Student: One arginine on this target stands out: in the starting model, four neighbouring binder side chains gather around it. Here are the two chains.
Target: MRTEEVFKALADPNRRKILKLLKQGSLAAGEIAKAFPITKGSLSHHFNVLKAADLIRPERRGQSIVYSLNTTVFEDVAALFMDLFQAEEKKGGINEAPQEEPARDSADGRRVRRRGGDGP
Starting binder: QQSRAAELLRLFTRFFRRLPRKYQEVRERGGRLSVSALIDFIDAAANVLERFIAAMQSGEGESPERLEEELAEYNDEAFERLLEEAEREQ

A model of the two together, with the target as the first chain:
């Protein structure tokens, strides 16, 4: 479920740049805005998408909003990729079902073709 | 439901199969992937995948076969950097 929200949030280069700016620590929204030649409305939308994916956290500091990375979520993202890739690897034999090689159609080179081979 | 995001996930899984192994290796050594390195990896991977999708959609730009080679080479370099940073944090 959260997989699509995370990938949606990470699919935009502006949002990835926001995350890269926050690598060095928290930044006020106005500080982040200095790095972008886009409207305040567009930037606010990016913050909202990143917050919805739980990748950043807002904190009110006086009259400013300060954003920081949600480091716990990034560990969950790494674990999600581990689970996803391991599931694919465990199904490797079944996952190999896409047989683009038979397009050559030289039936004798493959044991998986039973055309005259008796070698299982 | 078969959204652009689901397609990106499949392509990402196909091309970054080594990430779980590298992550396990770091964890077995008592390390953690740094959030900084993970962000850089995700950004680089997303840029290559976006180029791959654009090439598949338009036929303009780089060939899909060349992009697959670039992605594989980039993936190896990115993993080495992730491992180096994890070792430094130990």
């Amino acid at each position: 479920m959260r997989t699509e929200e995370v990938f949606k949030a990470l699919a935009d280069p502006n949002r990835r740049k926001i995350l890269k700016l926050l690598k060095q620590g928290s930044l006020a929204a106005g500080e982040i805005a200095k790095a972008f030649p886009i409207t305040k409305g567009s930037l606010s939308h990016h913050f909202n998408v990143l917050k919805a994916a739980d990748l950043i956290r807002p904190e009110r500091r006086g009259q400013s909003i300060v954003y920081s990375l949600n480091t716990t979520v990034f560990e969950d993202v790494a674990a999600l990729f581990m689970d996803l890739f391991q599931a694919e690897e465990k199904k490797g034999g079944i996952n190999e079902a896409p047989q683009e090689e038979p397009a050559r159609d030289s039936a004798d080179g493959r044991r998986v073709r039973r055309r005259g081979g008796d070698g299982p | 439901q078969q959204s652009r995001a689901a397609e990106l996930l499949r392509l990402f899984t196909r091309f970054f199969r080594r990430l779980p192994r590298k992550y396990q290796e770091v964890r077995e050594r008592g390390g953690r992937l740094s959030v900084s390195a993970l962000i850089d990896f995700i950004d680089a991977a997303a840029n290559v995948l976006e180029r791959f999708i654009a090439a598949m959609q338009s036929g303009e730009g780089e060939s899909p076969e060349r992009l697959e080679e670039e992605l594989a080479e980039y993936n190896d370099e990115a993993f080495e950097r992730l491992l180096e940073e994890a070792e430094r944090e130990q």
What are we looking at?

Tutor: The target is a winged helix-turn-helix transcriptional regulator from bacteria, a family that typically binds DNA. The binder is a 90-residue minibinder. Structures and verdicts on binding alike are computed, not measured, so whether any design truly binds is unknown.

The arginine is the target's Arg16. Asp43, Ala46, Asn47 and Glu50, all on the binder's helix 2, meet it. Further along that helix, Val35, Leu38 and Ile39 cover the target's Phe74. The binder's helix 1 lies mostly over the target's Phe85. Each step changes the best design so far, which we call the template.

Student: Take helix 1 first. Binder Leu19 rests on the target's Phe85. What does leucine 19 to tryptophan do?

Tutor: It is predicted to be tolerated, so the template stays as it is. Trp19 touches the target's Met82 instead of Phe85. One greasy contact replaces another, which may be why little changes.

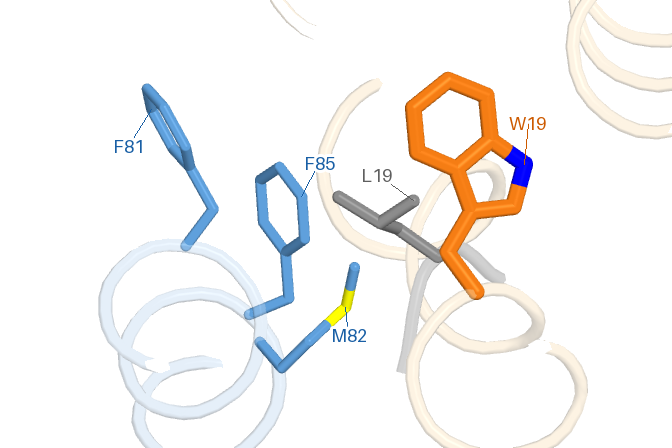
Binder mutation leucine 19 to tryptophan (old side chain gray, new orange) near the target's Phe81, Met82 and Phe85 (blue). These views use one predicted model apiece and draw its polar contacts as dashes; a bond that most other predictions lack is treated as absent in the text.

Student: The next step joins three mutations on helix 2: leucine 38 to glutamine, alanine 45 to methionine and alanine 46 to methionine. Leu38 touches the target's Phe74, Ala46 touches Arg16, and Ala45 has no steady partner.

Tutor: Together they are predicted to be strongly advantageous, and all three enter the template. The binder shifts its pose. Gln38 meets the target's Phe74, Glu75 and Ala78, and its side chain hydrogen-bonds to the backbone of Glu75. Met45 reaches Phe81 and Phe85, while Met46 spans Phe7, Leu10, Ala11, Arg16 and Phe81. Binder Phe41 also gains Ala78 and Phe81, though Ile39 loses Lys20. The long, greasy methionines probably cover more of the target than alanine could, but the three mutations share the credit.

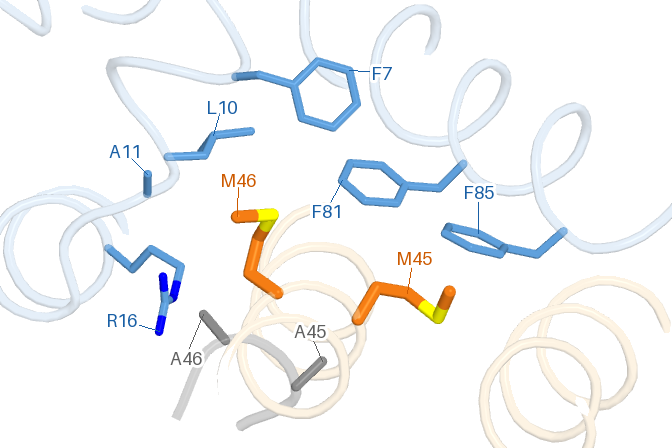
Alanine 46 to methionine and alanine 45 to methionine, with the target's Phe7, Leu10, Ala11, Arg16, Phe81 and Phe85.

Student: Now phenylalanine 16 to leucine, isoleucine 42 to lysine and asparagine 47 to aspartate. Phe16 touches the target's Phe85, Ile42 sits among Leu10, Val77, Ala78 and Phe81, and Asn47 hydrogen-bonds to Arg16.

Tutor: This set is predicted to be severely damaging, so the template is kept. The model no longer places the binder reliably, leaving no new contacts to read. A charged lysine among greasy target residues is a likely cause, but the step can't separate the three.

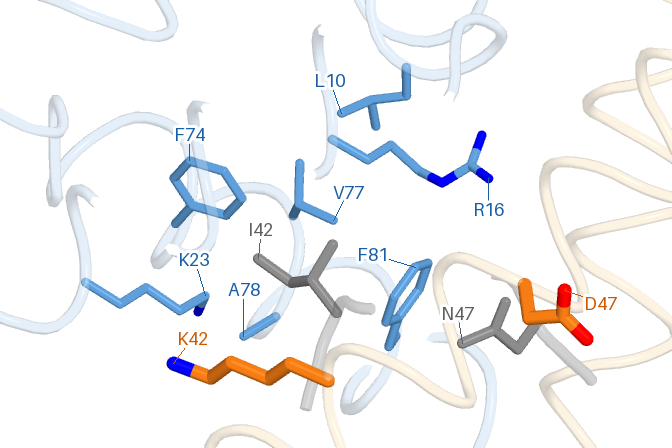
Isoleucine 42 to lysine and asparagine 47 to aspartate, with the target's Leu10, Arg16, Lys23, Phe74, Val77, Ala78 and Phe81.

Student: What about a slimmer side chain in the middle of helix 2, isoleucine 39 to valine? Ile39 touches the target's Leu19, Lys23, Leu69 and Phe74.

Tutor: The prediction is that the mutation is tolerated, and the template doesn't change. Val39 keeps Leu19, Lys23 and Phe74 and adds Lys20, while nearby Val35 picks up Leu69. Valine is nearly as greasy as isoleucine, which probably explains the small effect.

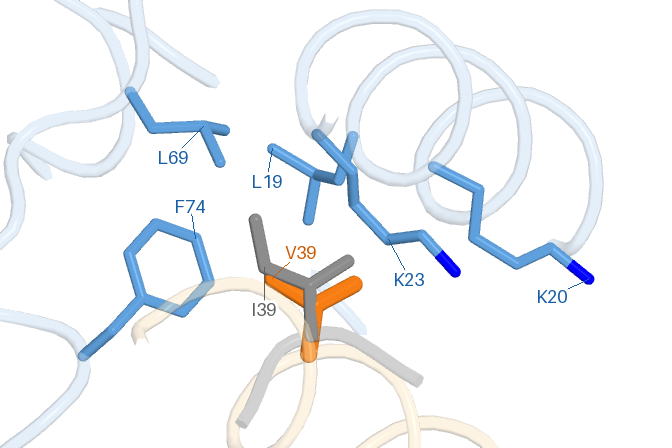
Isoleucine 39 to valine, with the target's Leu19, Lys20, Lys23, Leu69 and Phe74.

Student: And phenylalanine 41 to glutamine? Phe41, also on helix 2, lies against the target's Ala78, Phe81 and Met82.

Tutor: Severely damaging, by prediction, and here a single mutation is responsible. The template keeps Phe41. No trustworthy pose remains for Gln41. A polar side chain is probably a poor replacement for an aromatic ring against such greasy neighbours.

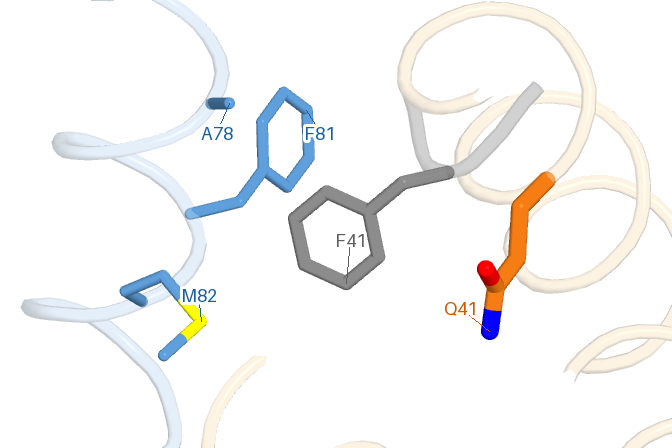
Phenylalanine 41 to glutamine, laid onto the earlier design's pose, with the target's Ala78, Phe81 and Met82.

Student: The next trio is phenylalanine 16 to tyrosine, serine 36 to tyrosine and aspartate 43 to histidine. Phe16 touches the target's Phe85, Ser36 hydrogen-bonds to Lys23, and Asp43 forms salt bridges with Arg16 and Lys20.

Tutor: As a set they are predicted to be severely damaging, and none is carried forward. The binder's placement becomes uncertain. Losing aspartate's negative charge opposite two positive residues may weigh most, though the other two mutations could contribute.

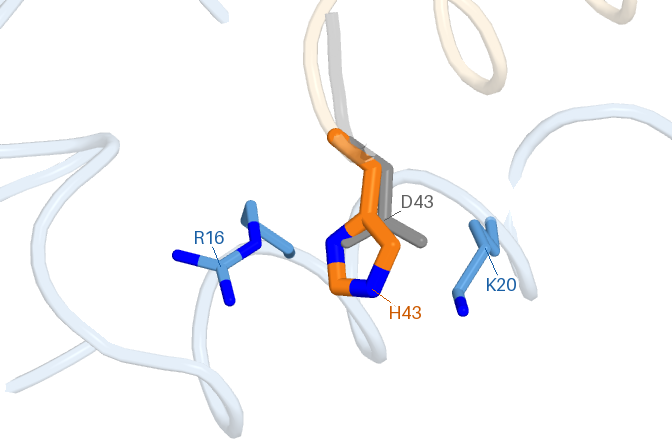
Aspartate 43 to histidine, laid onto the earlier design's pose, with the target's Arg16 and Lys20.

Student: Ser36 can be tested alone, then. It starts helix 2's contacts with the target's Lys23, so what follows from serine 36 to glutamate?

Tutor: It is predicted to be tolerated, with no change to the template. Glu36 still touches Lys23, but the hydrogen bond is gone and Asp43 no longer packs against Lys20. Binder Arg81 also comes near Lys23, so like charges may offset what glutamate's negative charge offers.

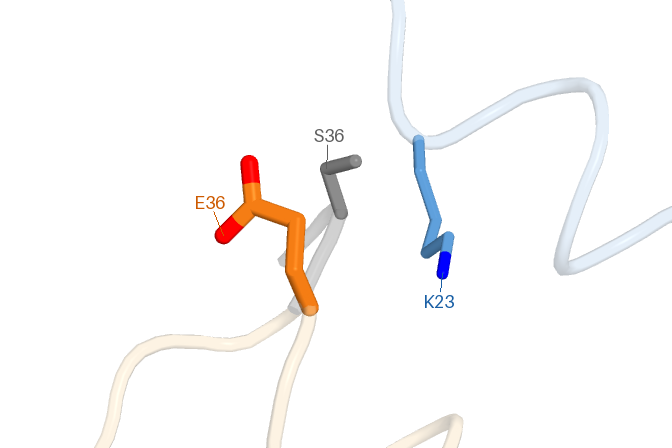
Serine 36 to glutamate, with the target's Lys23.

Student: Back to Ile42, among the target's Leu10, Val77, Ala78 and Phe81. How does isoleucine 42 to tryptophan fare?

Tutor: The mutation is predicted to be damaging, so isoleucine stays in the template. Trp42 keeps Leu10, Val77 and Phe81 but loses Ala78. Nearby, Gln38 drops its hydrogen bond to the backbone of Glu75, and Gln24 leaves Met82. The bulky ring probably crowds this spot.

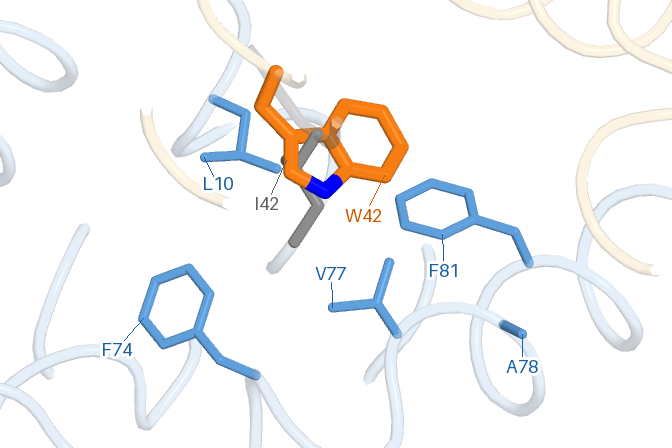
Isoleucine 42 to tryptophan, with the target's Leu10, Phe74, Val77, Ala78 and Phe81.

Student: At position 36, what about the opposite charge: serine 36 to arginine? Serine hydrogen-bonds to the target's Lys23.

Tutor: This too is predicted to be tolerated, and the template keeps serine. Arg36 still lies against Lys23, and its side chain hydrogen-bonds to that residue's backbone. That bond may make up for placing two positive charges together.

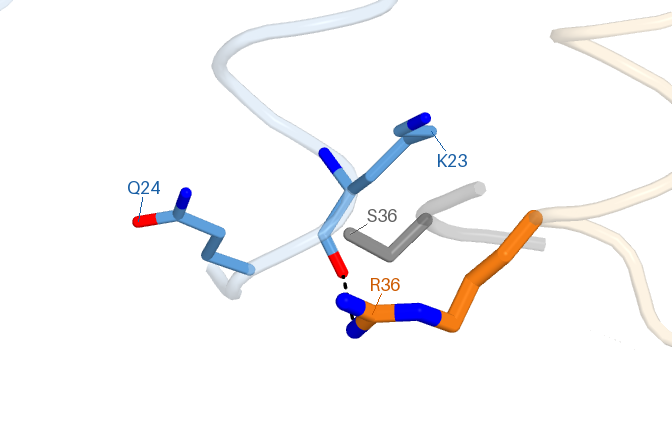
Serine 36 to arginine, with the target's Lys23 and Gln24.

Student: Position 42 again, with a ring smaller than tryptophan's: isoleucine 42 to phenylalanine. The old contacts are still Leu10, Val77, Ala78 and Phe81 on the target.

Tutor: Severely damaging is the prediction, and the template stands. The model can't settle on a pose. Phenylalanine is greasy enough, so its size is the likelier problem, as with tryptophan.

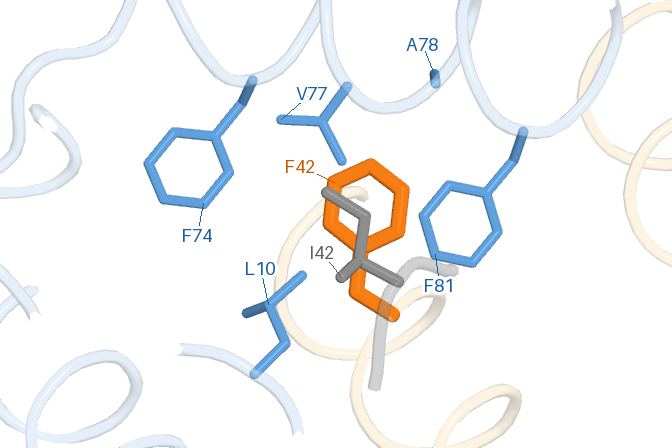
Isoleucine 42 to phenylalanine, with the target's Leu10, Phe74, Val77, Ala78 and Phe81.

Student: On helix 1, Pro20 touches the target's Met82. What does proline 20 to alanine do?

Tutor: It is predicted to be advantageous, and Ala20 joins the template. Alanine touches the same Met82, so the contacts don't explain the gain.

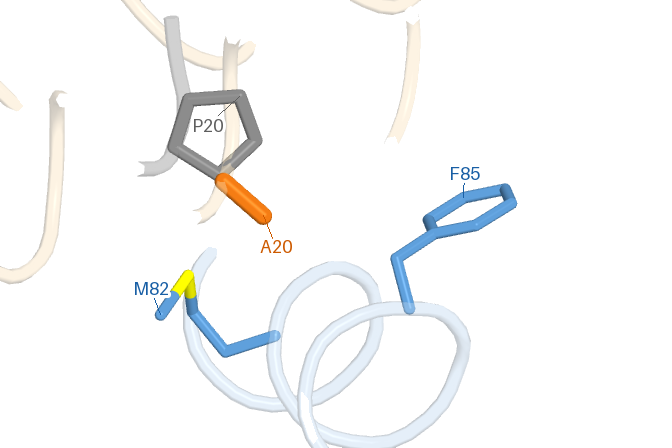
Proline 20 to alanine, with the target's Met82 and Phe85.

Student: Next come valine 35 to alanine, isoleucine 42 to histidine and glutamate 50 to asparagine. Val35 touches the target's Thr71 and Phe74, Ile42 touches Leu10, Phe74, Val77 and Ala78, and Glu50 forms a salt bridge with Arg16.

Tutor: The combination is predicted to be severely damaging, so the template is unchanged. Again there is no dependable pose. Polar histidine in a greasy pocket may be part of the cause, but the trio can't be untangled.

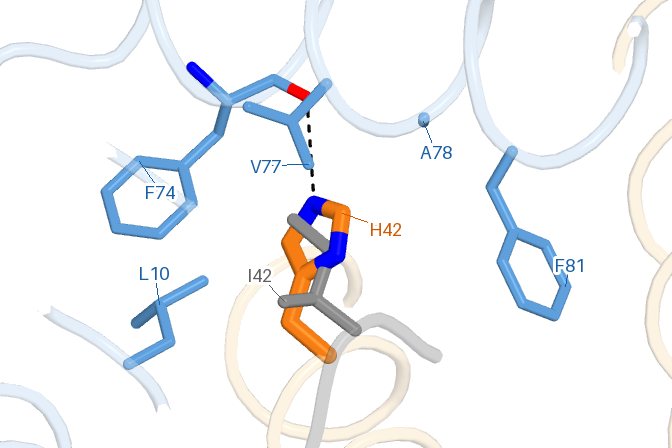
Isoleucine 42 to histidine, with the target's Leu10, Phe74, Val77, Ala78 and Phe81.

Student: Phe16 has so far changed only in company. Alone, what does phenylalanine 16 to alanine do, given that Phe16 touches the target's Phe85?

Tutor: The mutation is predicted to be advantageous, and the template takes Ala16. The small side chain still touches Phe85, and binder Phe12 now does too. Alanine may simply leave Phe12 more room.

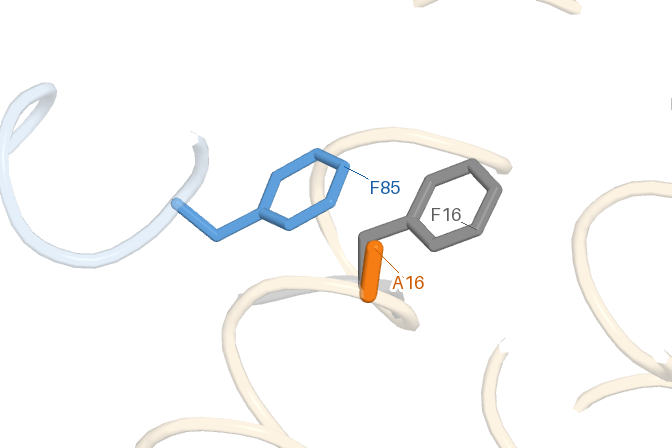
Phenylalanine 16 to alanine, with the target's Phe85.

Student: Now glutamine 24 to phenylalanine, isoleucine 39 to tyrosine and isoleucine 42 to lysine. Gln24 touches the target's Met82, Ile39 touches Leu19, Lys23, Leu69 and Phe74, and Ile42 touches Leu10, Phe74, Val77 and Ala78.

Tutor: Together these are predicted to be severely damaging, and the template keeps all three old residues. The pose is lost. Lysine's charge at position 42 is again a plausible culprit, without being isolated.

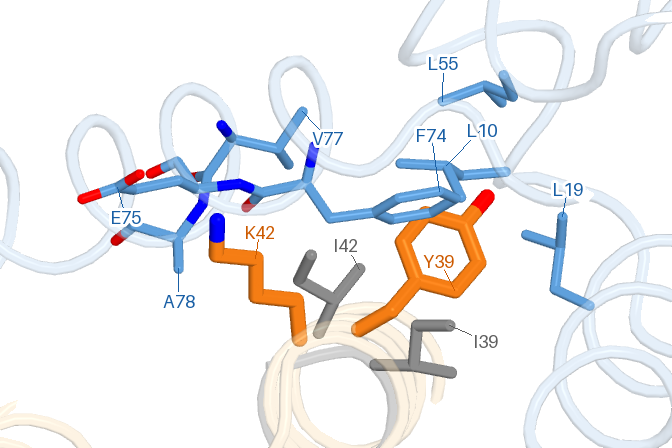
Isoleucine 42 to lysine and isoleucine 39 to tyrosine, laid onto the earlier design's pose, with the target's Leu10, Leu19, Leu55, Phe74, Glu75, Val77 and Ala78.

Student: Ala37 is on helix 2 but has no steady contact with the target. What about alanine 37 to isoleucine?

Tutor: It is predicted to be advantageous, and Ile37 enters the template. It doesn't reach the target either, so the contacts leave this gain unexplained.

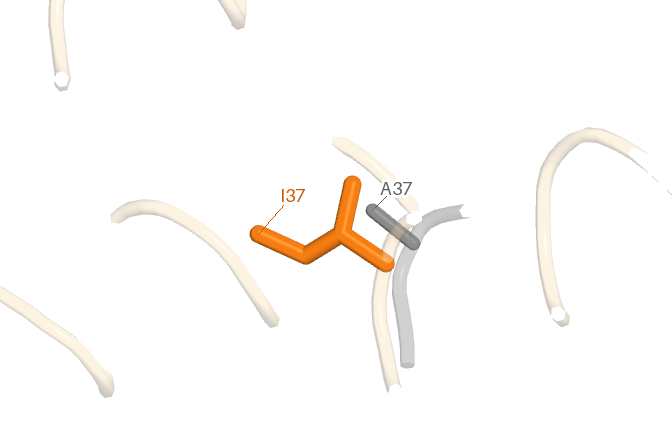
Alanine 37 to isoleucine, with no target residue close enough to be drawn.

Student: The next set is glutamine 1 to asparagine, arginine 4 to leucine and aspartate 40 to serine. Only Asp40 meets the target, through a salt bridge with Lys23.

Tutor: The set is predicted to be tolerated, and the template stays put. Residues 1 and 4 remain clear of the target, while Ser40 hydrogen-bonds to Lys23. That polar link may stand in for the lost charge pair.

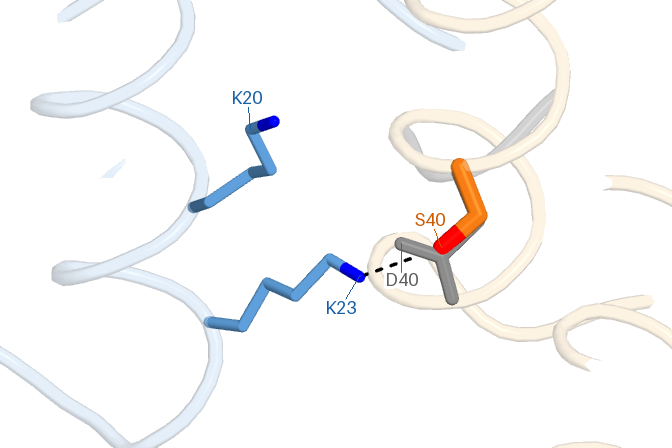
Aspartate 40 to serine, with the target's Lys20 and Lys23.

Student: On helix 1, consider arginine 10 to asparagine, phenylalanine 12 to tyrosine and tyrosine 23 to phenylalanine. Arg10 only grazes the target's Glu100, Phe12 touches Phe85, and Tyr23 touches Ala78 and Met82.

Tutor: Jointly they are predicted to be damaging, so the template is retained. Asn10 loses its slight contact, while Tyr12 and Phe23 keep theirs. Elsewhere, binder Arg21 loses its salt bridge with Glu89, and Asn47 its hydrogen bond to Arg16. Those lost polar links may explain the drop, but no one mutation can be blamed.

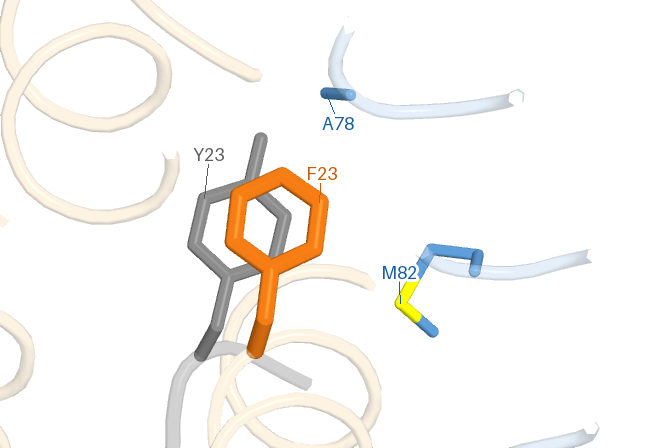
Tyrosine 23 to phenylalanine, with the target's Ala78 and Met82.

Student: Back to the arginine we began with. Glu50 forms a salt bridge with the target's Arg16, so what happens with glutamate 50 to isoleucine?

Tutor: It is predicted to be tolerated, and the template keeps glutamate. Ile50 gives up the salt bridge and touches Ala11, which Met46 then leaves. A greasy contact may roughly balance the lost charge pair.

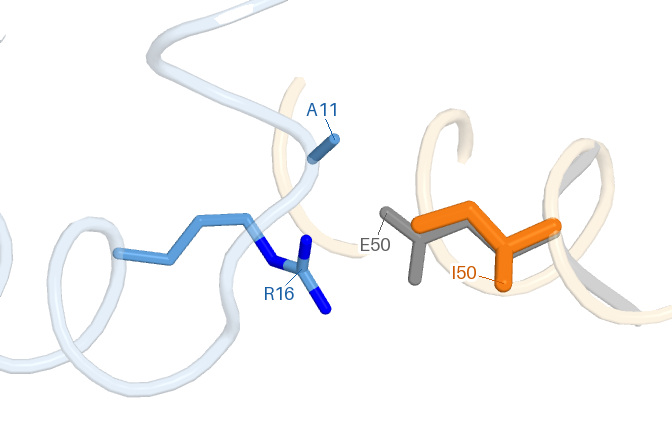
Glutamate 50 to isoleucine, the old binder laid onto the new pose, with the target's Ala11 and Arg16.

Student: Which design comes out best overall?

Tutor: The template with Ala16, Ala20, Ile37, Gln38, Met45 and Met46. It is predicted to be far better than the starting binder.
Final binder: QQSRAAELLRLFTRFARRLARKYQEVRERGGRLSVSIQIDFIDAMMNVLERFIAAMQSGEGESPERLEEELAEYNDEAFERLLEEAEREQ

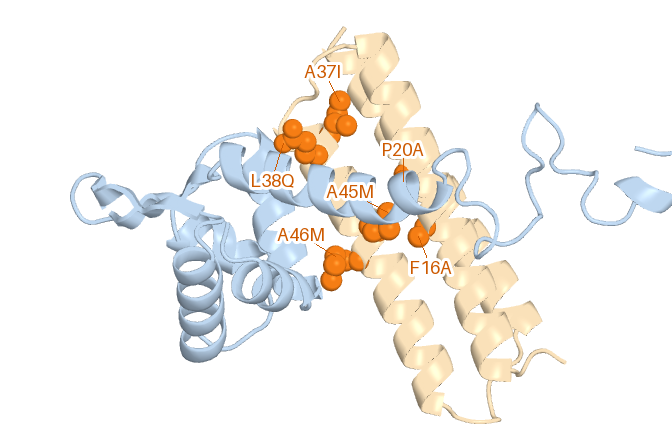
The whole final complex, target pale blue and binder pale orange, with side chains that differ from the start as orange spheres.

Student: So what does this target want from a binder?

Tutor: The predictions favor a greasy core on helix 2, ringed by polar contacts. Position 42 wants isoleucine: phenylalanine and tryptophan each do worse alone, and lysine and histidine appear only in failing sets. Position 41 wants phenylalanine, not glutamine. Methionines at 45 and 46, with glutamine at 38, are favored as a group. Position 39 accepts isoleucine or valine.

Around the target's Arg16, Lys20 and Lys23, aspartate at 43 looks worth keeping, though its replacement was never tested alone. Position 36 accepts serine, glutamate or arginine, and position 50 glutamate or isoleucine, so not every charge pair seems essential. On helix 1, small alanines at 16 and 20 are favored beside Phe85 and Met82. Above all, avoid large rings at 42 and loss of the ring at 41, and be wary of placing charge in the greasy core.